Our target is the THUMP domain of tRNA sulfurtransferase from Aliivibrio salmonicida: NQVLTAVTHTPGIHHTLEVKQTAFADMHDIYEQCLEMNREIIEGKTFCVRVKRRGTHPFTSIELERYVGGGLNQAVESAKVKLKNPDVTVKFEVENEKLNLVIAR

Our starting binder is an antibody Fv: VH: DVKLVESGGGLVKPGGSLKLSCAASGFTFSKYDMSWVRQTPEKRLEWVAIIIVDGNETYYSDSVKGRFTISRDNAKNTLYLQMSSLKSEDTAMYYCTRLGDDYVSFGYMAYWGQGTSVTVSS VL: DIQMTQSPASLSASVGETVTITCRASGNILKNLAWYQQKQGKSPQLLVYNAKNLADGVPSRFSGSGSGTQYSLKINSLQPEDFGSYYCQHYASLPLTFGGGTKLEIK

Structure prediction before any mutation:
């Protein structure tokens, strides 16, 4: 497990993004890692889940977003889902066998 | 009041086709995920298909994948199920359902229609 | 895929009794569980969602509970209108799957 700094390259605009890169076994494992990282951030706030997925997996991005979102909604009773203009976007990427958990920016 | 009314069921031979319709009223149709659920003669409930608002993506149970197509017409407030290559195992009462509005999971069937009967028999 | 094992398959009880119906999921469903009631000759209707939340209009004698893989529906002080069939269903992931049902009959 490691924290990586990624640079997105857009002409005229440069961004840096800190991620924690880990392995994962399945959607449940992804959910557990997301909960650990985001529990405090979403307490008392509205949130949504957004997934970027690269590679071939036994799930789609929407399937993963719905699984993780459903789990977070149940585990953090003070948090509420809001798809438009939430207080927090829980964002992560799945690249092949690697999970990149975005550290808040 | 939410109302879902199915139609289009009937008796059909194996290998045949049917198109089910579900007329919806009492809510903003385009804002909700919708699903078809069937109940077999043995009274088991089986999820058939879901169409979600996110890009109108569709998902199917393995038992119907490749044979059934779920679709919706938001202008007509109507959900459809096109069934092809029907088998005796498809004999069931087919229910139109509106899913819950929490949007964080695929959801539960918050509202159910009265059902339309499909019998697949030689 | 997550399988739902519901028990008992049938149950006889008298008005006024308390009964419990259980569902076990083959994997963690994170409290994404609903209960449905189906009266003879009618469509199923939502009774409980999110494991413990009663749908609108459902009497407080119904209660849902559970977490992880184990879930229960309890009906206190059965009334004549409570007899019928009950189904659990998970919605944590696709496919959505139902328990096999419990037929609750008057003794």
């Amino acid at each position: 497990n490691q924290v990586l700094t990624a640079v997105t390259h857009t002409p005229g605009i440069h961004h840096t993004l800190e991620v924690k890169q880990t392995a994962f076994a399945d959607m449940h494992d992804i959910y557990e890692q997301c909960l650990e990282m985001n529990r405090e951030i979403i307490e008392g706030k509205t949130f949504c889940v957004r997934v970027k997925r690269r590679g071939t997996h036994p799930f789609t991005s929407i399937e993963l977003e719905r699984y993780v979102g459903g789990g977070l909604n149940q585990a953090v009773e003070s948090a509420k889902v809001k798809l438009k203009n939430p207080d927090v976007t829980v964002k992560f990427e799945v690249e092949n066998e690697k999970l990149n958990l975005v550290i808040a920016r | 009041d939410v109302k879902l009314v199915e139609s289009g069921g009937g008796l059909v031979k194996p290998g045949g086709s049917l198109k089910l319709s579900c007329a919806a009223s009492g809510f903003t149709f385009s804002k909700y995920d919708m699903s078809w659920v069937r109940q077999t003669p043995e009274k088991r409930l089986e999820w058939v298909a879901i169409i979600i608002v996110d890009g109108n993506e569709t998902y199917y149970s393995d038992s119907v994948k490749g044979r059934f197509t779920i679709s919706r017409d938001n202008a007509k407030n109507t959900l459809y199920l096109q069934m092809s290559s029907l088998k005796s195992e498809d004999t069931a009462m087919y229910y139109c359902t509106r899913l819950g509005d929490d949007y964080v999971s695929f959801g539960y069937m918050a509202y159910w229609g009265q059902g339309t009967s499909v019998t697949v028999s030689s | 895929d997550i399988q739902m094992t519901q028990s008992p398959a049938s149950l006889s009880a008298s008005v006024g009794e308390t009964v419990t119906i259980t569902c076990r999921a083959s994997g963690n469903i994170l409290k994404n569980l609903a209960w449905y009631q189906q009266k003879q000759g009618k469509s199923p209707q939502l009774l409980v969602y999110n494991a413990k939340n009663l749908a609108d209009g459902v009497p407080s004698r119904f209660s849902g509970s559970g977490s992880g893989t184990q879930y229960s529906l309890k009906i206190n002080s059965l009334q004549p209108e409570d007899f019928g069939s009950y189904y659990c269903q998970h919605y944590a992931s696709l496919p959505l799957t139902f328990g096999g049902g419990t037929k609750l009959e008057i003794k």

H: and L: mark its heavy and light chains, each numbered sequentially, and target residues have no prefix. Every structure and outcome here comes from computation rather than measurement.

Let's look at the site, which is largely helical. Arg66 forms salt bridges with H:Asp33 and H:Asp54, while H:Val104, H:Ser105 and H:Phe106 of CDR-H3 lie along its helix. The light chain covers Tyr67 and Gln74. We compare each variant with the reference, our best design so far.

## Variant 1

Adding H:p.Ile52Glu and H:p.Ser105Tyr should make predicted binding far weaker. H:52 trades packing on Ile62 for a salt bridge with Arg66, which H:Asp33 loses. The tyrosine gives up serine's backbone hydrogen bond to Arg66 and rests against Arg66, Val81 and Leu83. The pose shifts, perhaps to accommodate the ring.

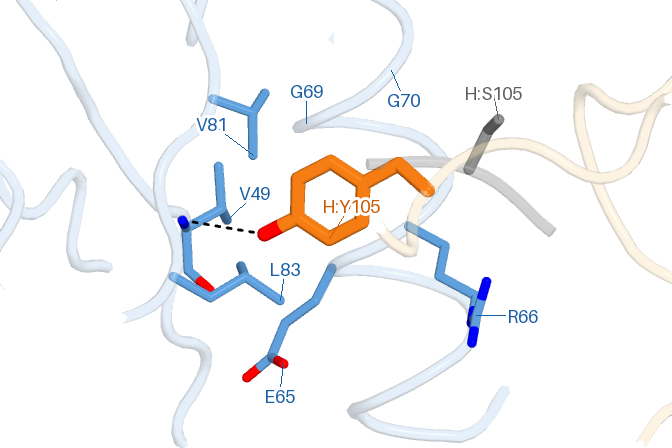
H:p.Ser105Tyr near Arg66, Val81 and Leu83, with the old side chain gray, the new one orange and target residues blue. Throughout, dashed lines are the polar contacts of just the one model drawn; the text counts only contacts that most of the models share.

## Variant 2

H:p.Val104His, L:p.Lys31His, L:p.Lys52Tyr and L:p.Ala92Phe are expected to weaken binding greatly. In the reference, the valine nestles against Gly69 and Gly70, the lysines engage Gln74 and Glu77, and the alanine meets Tyr67. The variant cannot be placed reliably, so crowding by the new rings is only a guess.

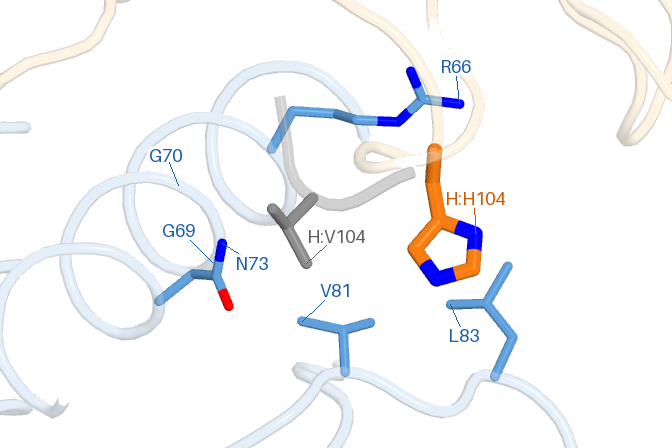
H:p.Val104His, superimposed on the reference pose, near Gly69, Gly70 and Asn73.

## Variant 3

Now for H:p.Asp33Gln, H:p.Asp102Ile, H:p.Phe106Glu and L:p.Lys31Thr: predicted binding goes down sharply. No dependable pose emerges. We have neutralized a partner of Arg66 and put an acid where phenylalanine lay against Glu63. Either could hurt, but we cannot separate the replacements.

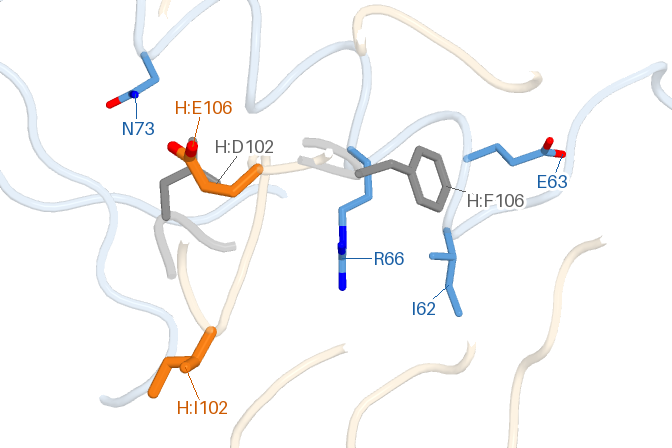
H:p.Phe106Glu and H:p.Asp102Ile, superimposed on the reference pose, with Ile62, Glu63, Arg66 and Asn73.

## Variant 4

Adding H:p.Ser105Glu alone should make modelled binding much weaker. The backbone hydrogen bond to Arg66 survives, but neighbouring H:Val104 loses its backbone bond to Gly70. The acid gains no salt bridge, which suggests that its length or charge disturbs the loop without compensation.

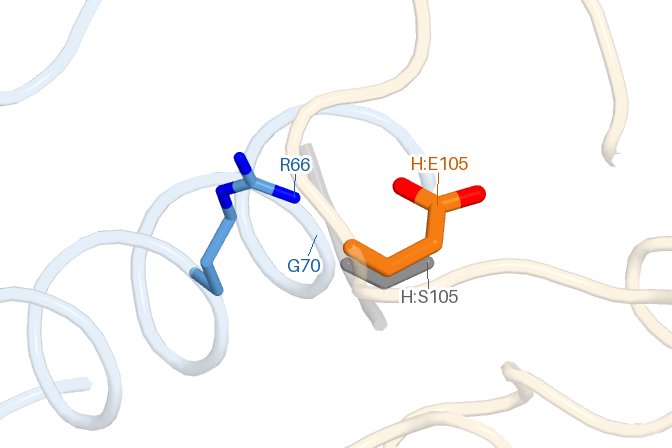
H:p.Ser105Glu beside Arg66 and Gly70.

## Variant 5

H:p.Phe106Ser with L:p.Leu30Met is expected to weaken binding severely. Serine removes the ring covering Glu63 and Arg66, and flexible methionine replaces a leucine seated among His28, Tyr31, Tyr67 and Gly71. Lost packing is plausible, though the new pose is too uncertain to tell.

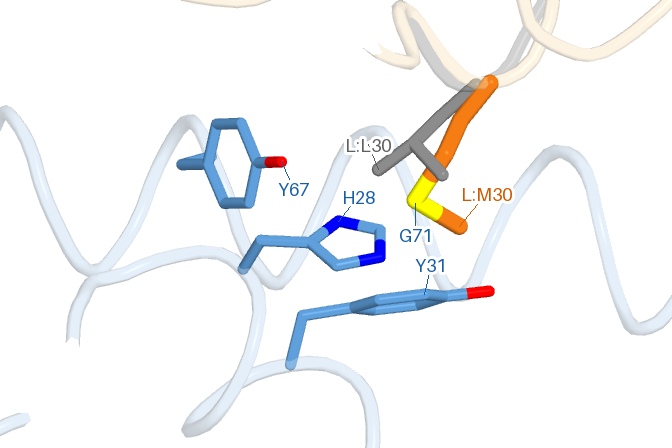
L:p.Leu30Met, superimposed on the reference pose, among His28, Tyr31, Tyr67 and Gly71.

## Variant 6

Take H:p.Tyr59Asp with L:p.Ser93Asn: computed binding falls steeply. The original tyrosine hydrogen-bonds to Thr60 and leans on Glu63, while the serine only grazes the target. Aspartate might repel Glu63, but we have no trustworthy pose to check.

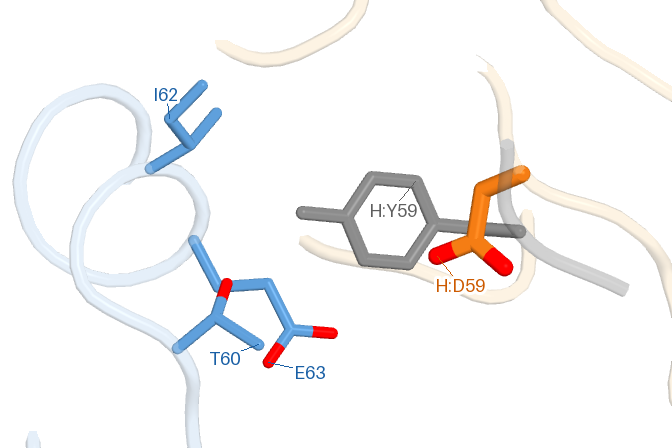
H:p.Tyr59Asp near Thr60, Ile62 and Glu63.

## Variant 7

Adding H:p.Tyr103Asp and L:p.Leu94Gly should make predicted binding weaker. Tyrosine packed against Leu83 and leucine against Glu63, and their smaller successors hardly reach those partners. H:Val104 also loses its hold on Gly70, so these outer contacts may steady the centre.

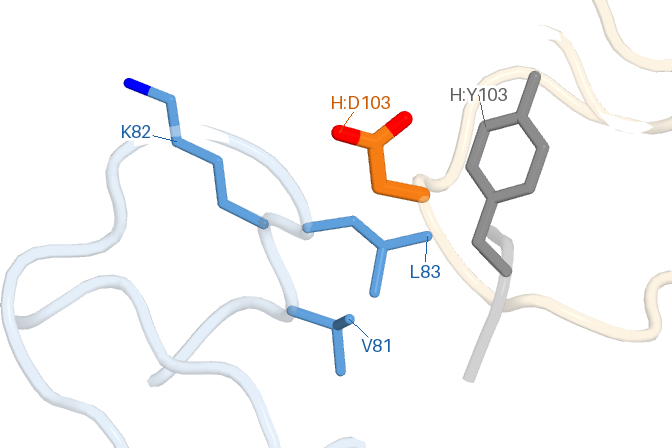
H:p.Tyr103Asp near Val81, Lys82 and Leu83.

## Variant 8

H:p.Asp54Ile, H:p.Tyr59Phe, H:p.Phe106Asn and L:p.Asn50Leu are expected to weaken binding greatly. They remove polar groups that engaged Arg66, Thr60 and Gln74, along with the ring at H:106. Without a credible pose, we cannot say which loss matters most.

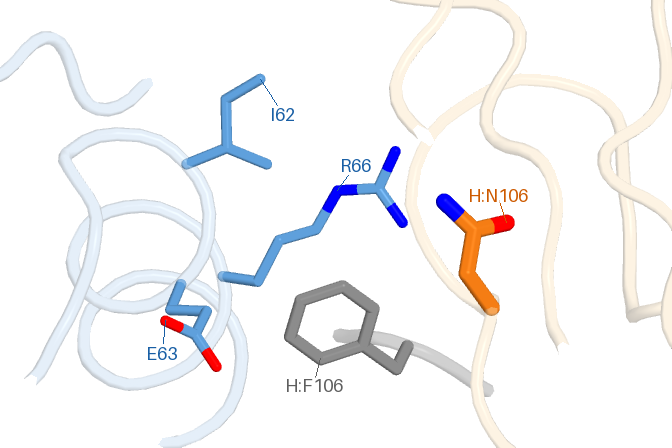
H:p.Phe106Asn, superimposed on the reference pose, near Ile62, Glu63 and Arg66.

## Variant 9

Consider just H:p.Tyr59Phe and L:p.Asn50Tyr: predicted binding goes down. Lacking the hydroxyl, H:59 exchanges its Thr60 hydrogen bond and Glu63 contact for packing on Ile62. L:50 still touches Gln74, but neither it nor L:Lys31 hydrogen-bonds there now. A new backbone bond from H:Tyr103 to Arg66 apparently does not compensate.

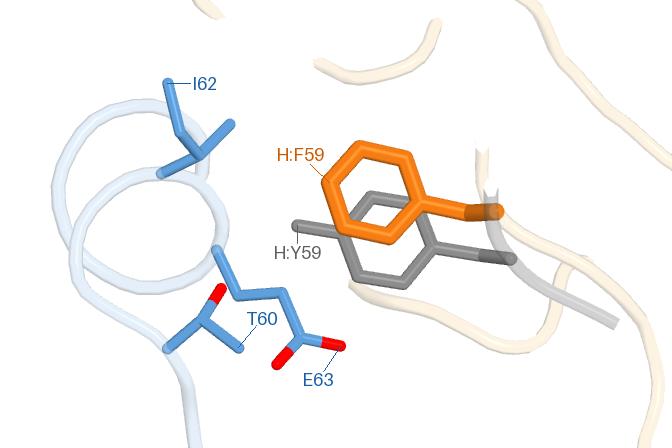
H:p.Tyr59Phe near Thr60, Ile62 and Glu63.

## Variant 10

Adding H:p.Ser105Leu and L:p.Leu30Asn should make modelled binding weaker. H:105 keeps its backbone bond to Arg66 and gains packing on Gly70, while L:30 loses Gly71. Polar asparagine may suit the rings of Tyr31 and Tyr67 less well than leucine does. Our reference is still the starting design.

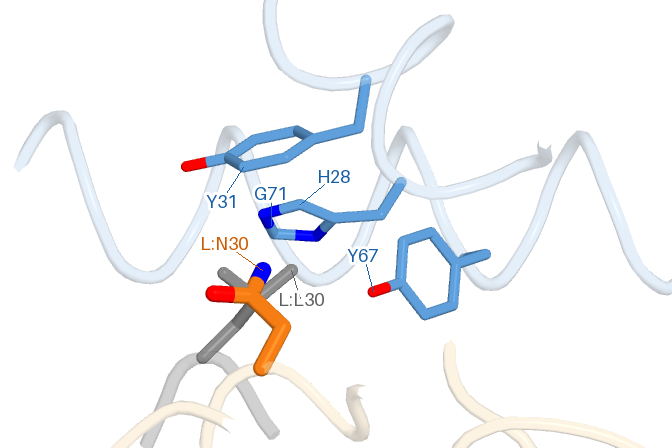
L:p.Leu30Asn among His28, Tyr31, Tyr67 and Gly71.

## Variant 11

H:p.Asp33Glu with H:p.Asp54Glu is expected to improve binding. Both acids keep their salt bridges with Arg66. H:Glu54, though still near the like-charged Glu65, now also pairs with Arg50 and touches Leu83. The extra reach probably helps, even as H:Tyr59 loosens from Thr60 and Glu63. This becomes the reference.

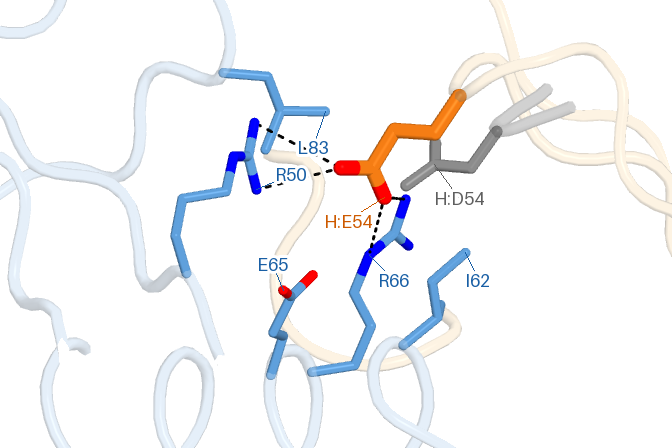
H:p.Asp54Glu with Arg50, Glu65, Arg66 and Leu83.

## Variant 12

Next is H:p.Leu99Asn: predicted binding goes up. Neither side chain has a lasting contact with the target, and L:Lys31 loses its backbone bond to Gln74, so the contacts do not explain the gain. We carry this CDR-H3 replacement forward.

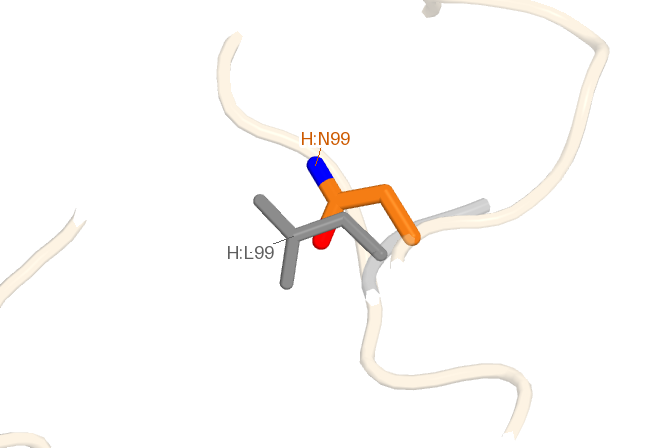
H:p.Leu99Asn, with no target residue close enough to draw.

## Variant 13

Adding H:p.Ser105Thr and L:p.Leu94Tyr should make computed binding far weaker. The tyrosine rests on Glu63, which leucine only brushes in this reference. But threonine loses serine's hydrogen bonding to Arg66, and H:Glu54 loses its salt bridge there too. A branched side chain may fit poorly so close to the helix.

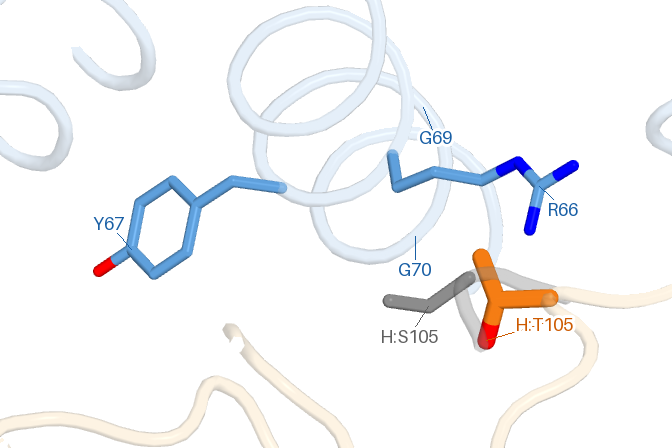
H:p.Ser105Thr beside Arg66, Tyr67, Gly69 and Gly70.

## Variant 14

H:p.Tyr59Arg with L:p.Ala92Tyr is expected to weaken binding. Yet both gain contacts. Arginine, replacing a loosely engaged tyrosine, bonds to Thr60 and pairs with Glu63, while L:92 extends from Tyr67 to Gly70 and Gly71. Meanwhile L:Leu30 loses Tyr67 and Gly71, and H:Phe106 loses Ile62. The newcomers may be displacing better-suited neighbours.

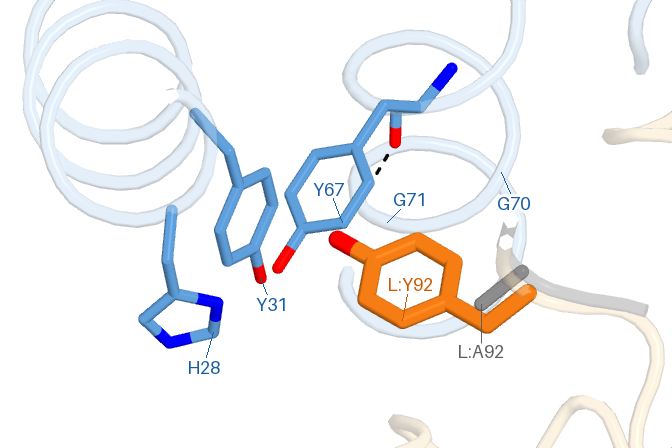
L:p.Ala92Tyr near Tyr67, Gly70 and Gly71.

## Variant 15

Now take H:p.Val53Thr, H:p.Gly55Asp, H:p.Ser105Gly and L:p.Lys52Tyr: predicted binding goes up. H:53 still only skims Leu83, H:55 has no steady contact, and L:52 gives up its salt bridge with Glu77. Glycine keeps the backbone bond to Arg66. H:Val104 and L:Asn32 gain contacts with Gly70, and the hydrogen bonds around Gln74 rearrange. Glycine may let the loop settle closer, though no variant isolates it. All four replacements join the reference.

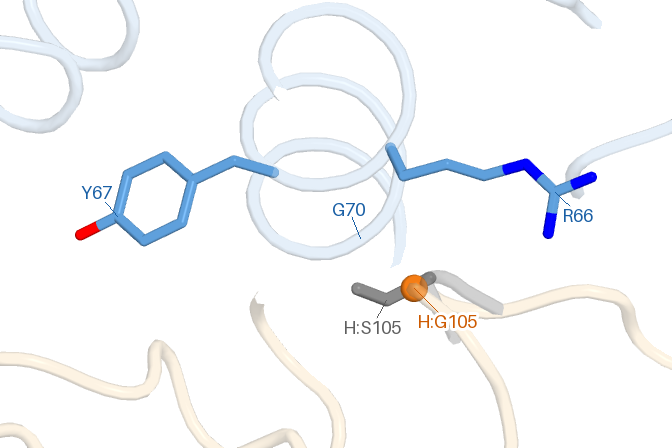
H:p.Ser105Gly beside Arg66, Tyr67 and Gly70.

## Variant 16

Adding H:p.Thr53Val and H:p.Glu57Ser should leave predicted binding about the same. H:53 grazes Leu83 either way, and serine loses only glutamate's faint contact with Ile62. Both positions seem peripheral here, and the reference stands.

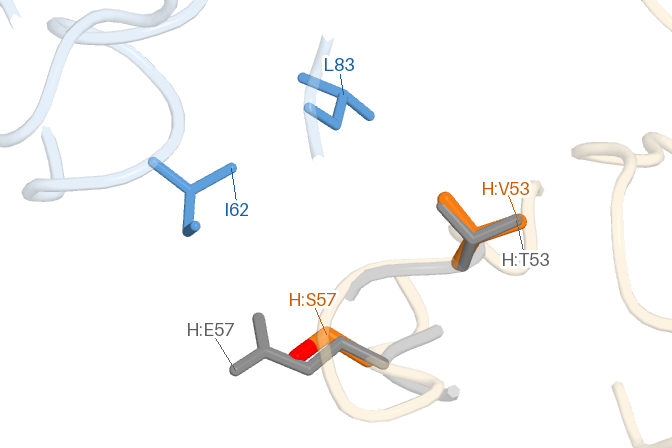
H:p.Glu57Ser and H:p.Thr53Val with Ile62 and Leu83.

## What this target wants

Our best design is variant 15, predicted to bind far better than the start, with a confidently modelled interface: VH: DVKLVESGGGLVKPGGSLKLSCAASGFTFSKYEMSWVRQTPEKRLEWVAIIITEDNETYYSDSVKGRFTISRDNAKNTLYLQMSSLKSEDTAMYYCTRNGDDYVGFGYMAYWGQGTSVTVSS VL: DIQMTQSPASLSASVGETVTITCRASGNILKNLAWYQQKQGKSPQLLVYNAYNLADGVPSRFSGSGSGTQYSLKINSLQPEDFGSYYCQHYASLPLTFGGGTKLEIK

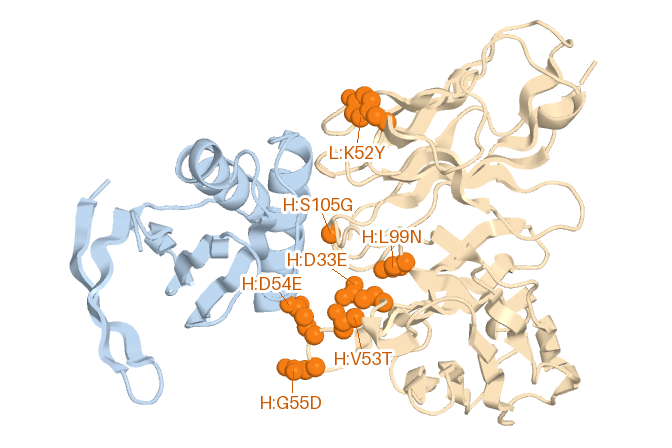
The final complex, with the target pale blue, the binder pale orange and side chains that differ from the start as orange spheres.

So what do we take home? The predictions favor long acidic side chains at H:33 and H:54, holding Arg66 and, from H:54, reaching Arg50. They favor glycine or serine at H:105, where the backbone bonds to Arg66, and, for unexplained reasons, asparagine at H:99.

Around that centre they favor hydrophobic packing: H:Ile52 and H:Phe106 on Ile62, H:Tyr103 on Leu83, H:Val104 on Gly70, and L:Leu30 with small L:Ala92 on Tyr67. Polar L:Asn28, L:Lys31, L:Asn32 and L:Asn50 supply hydrogen bonds along Tyr67, Gly70 and Gln74.

Most replacements came in groups, so blame is shared. Still, the predictions argue against enlarging H:105, swapping the ring at H:106 for a polar side chain, or adding bulk that gains contacts at a neighbour's expense.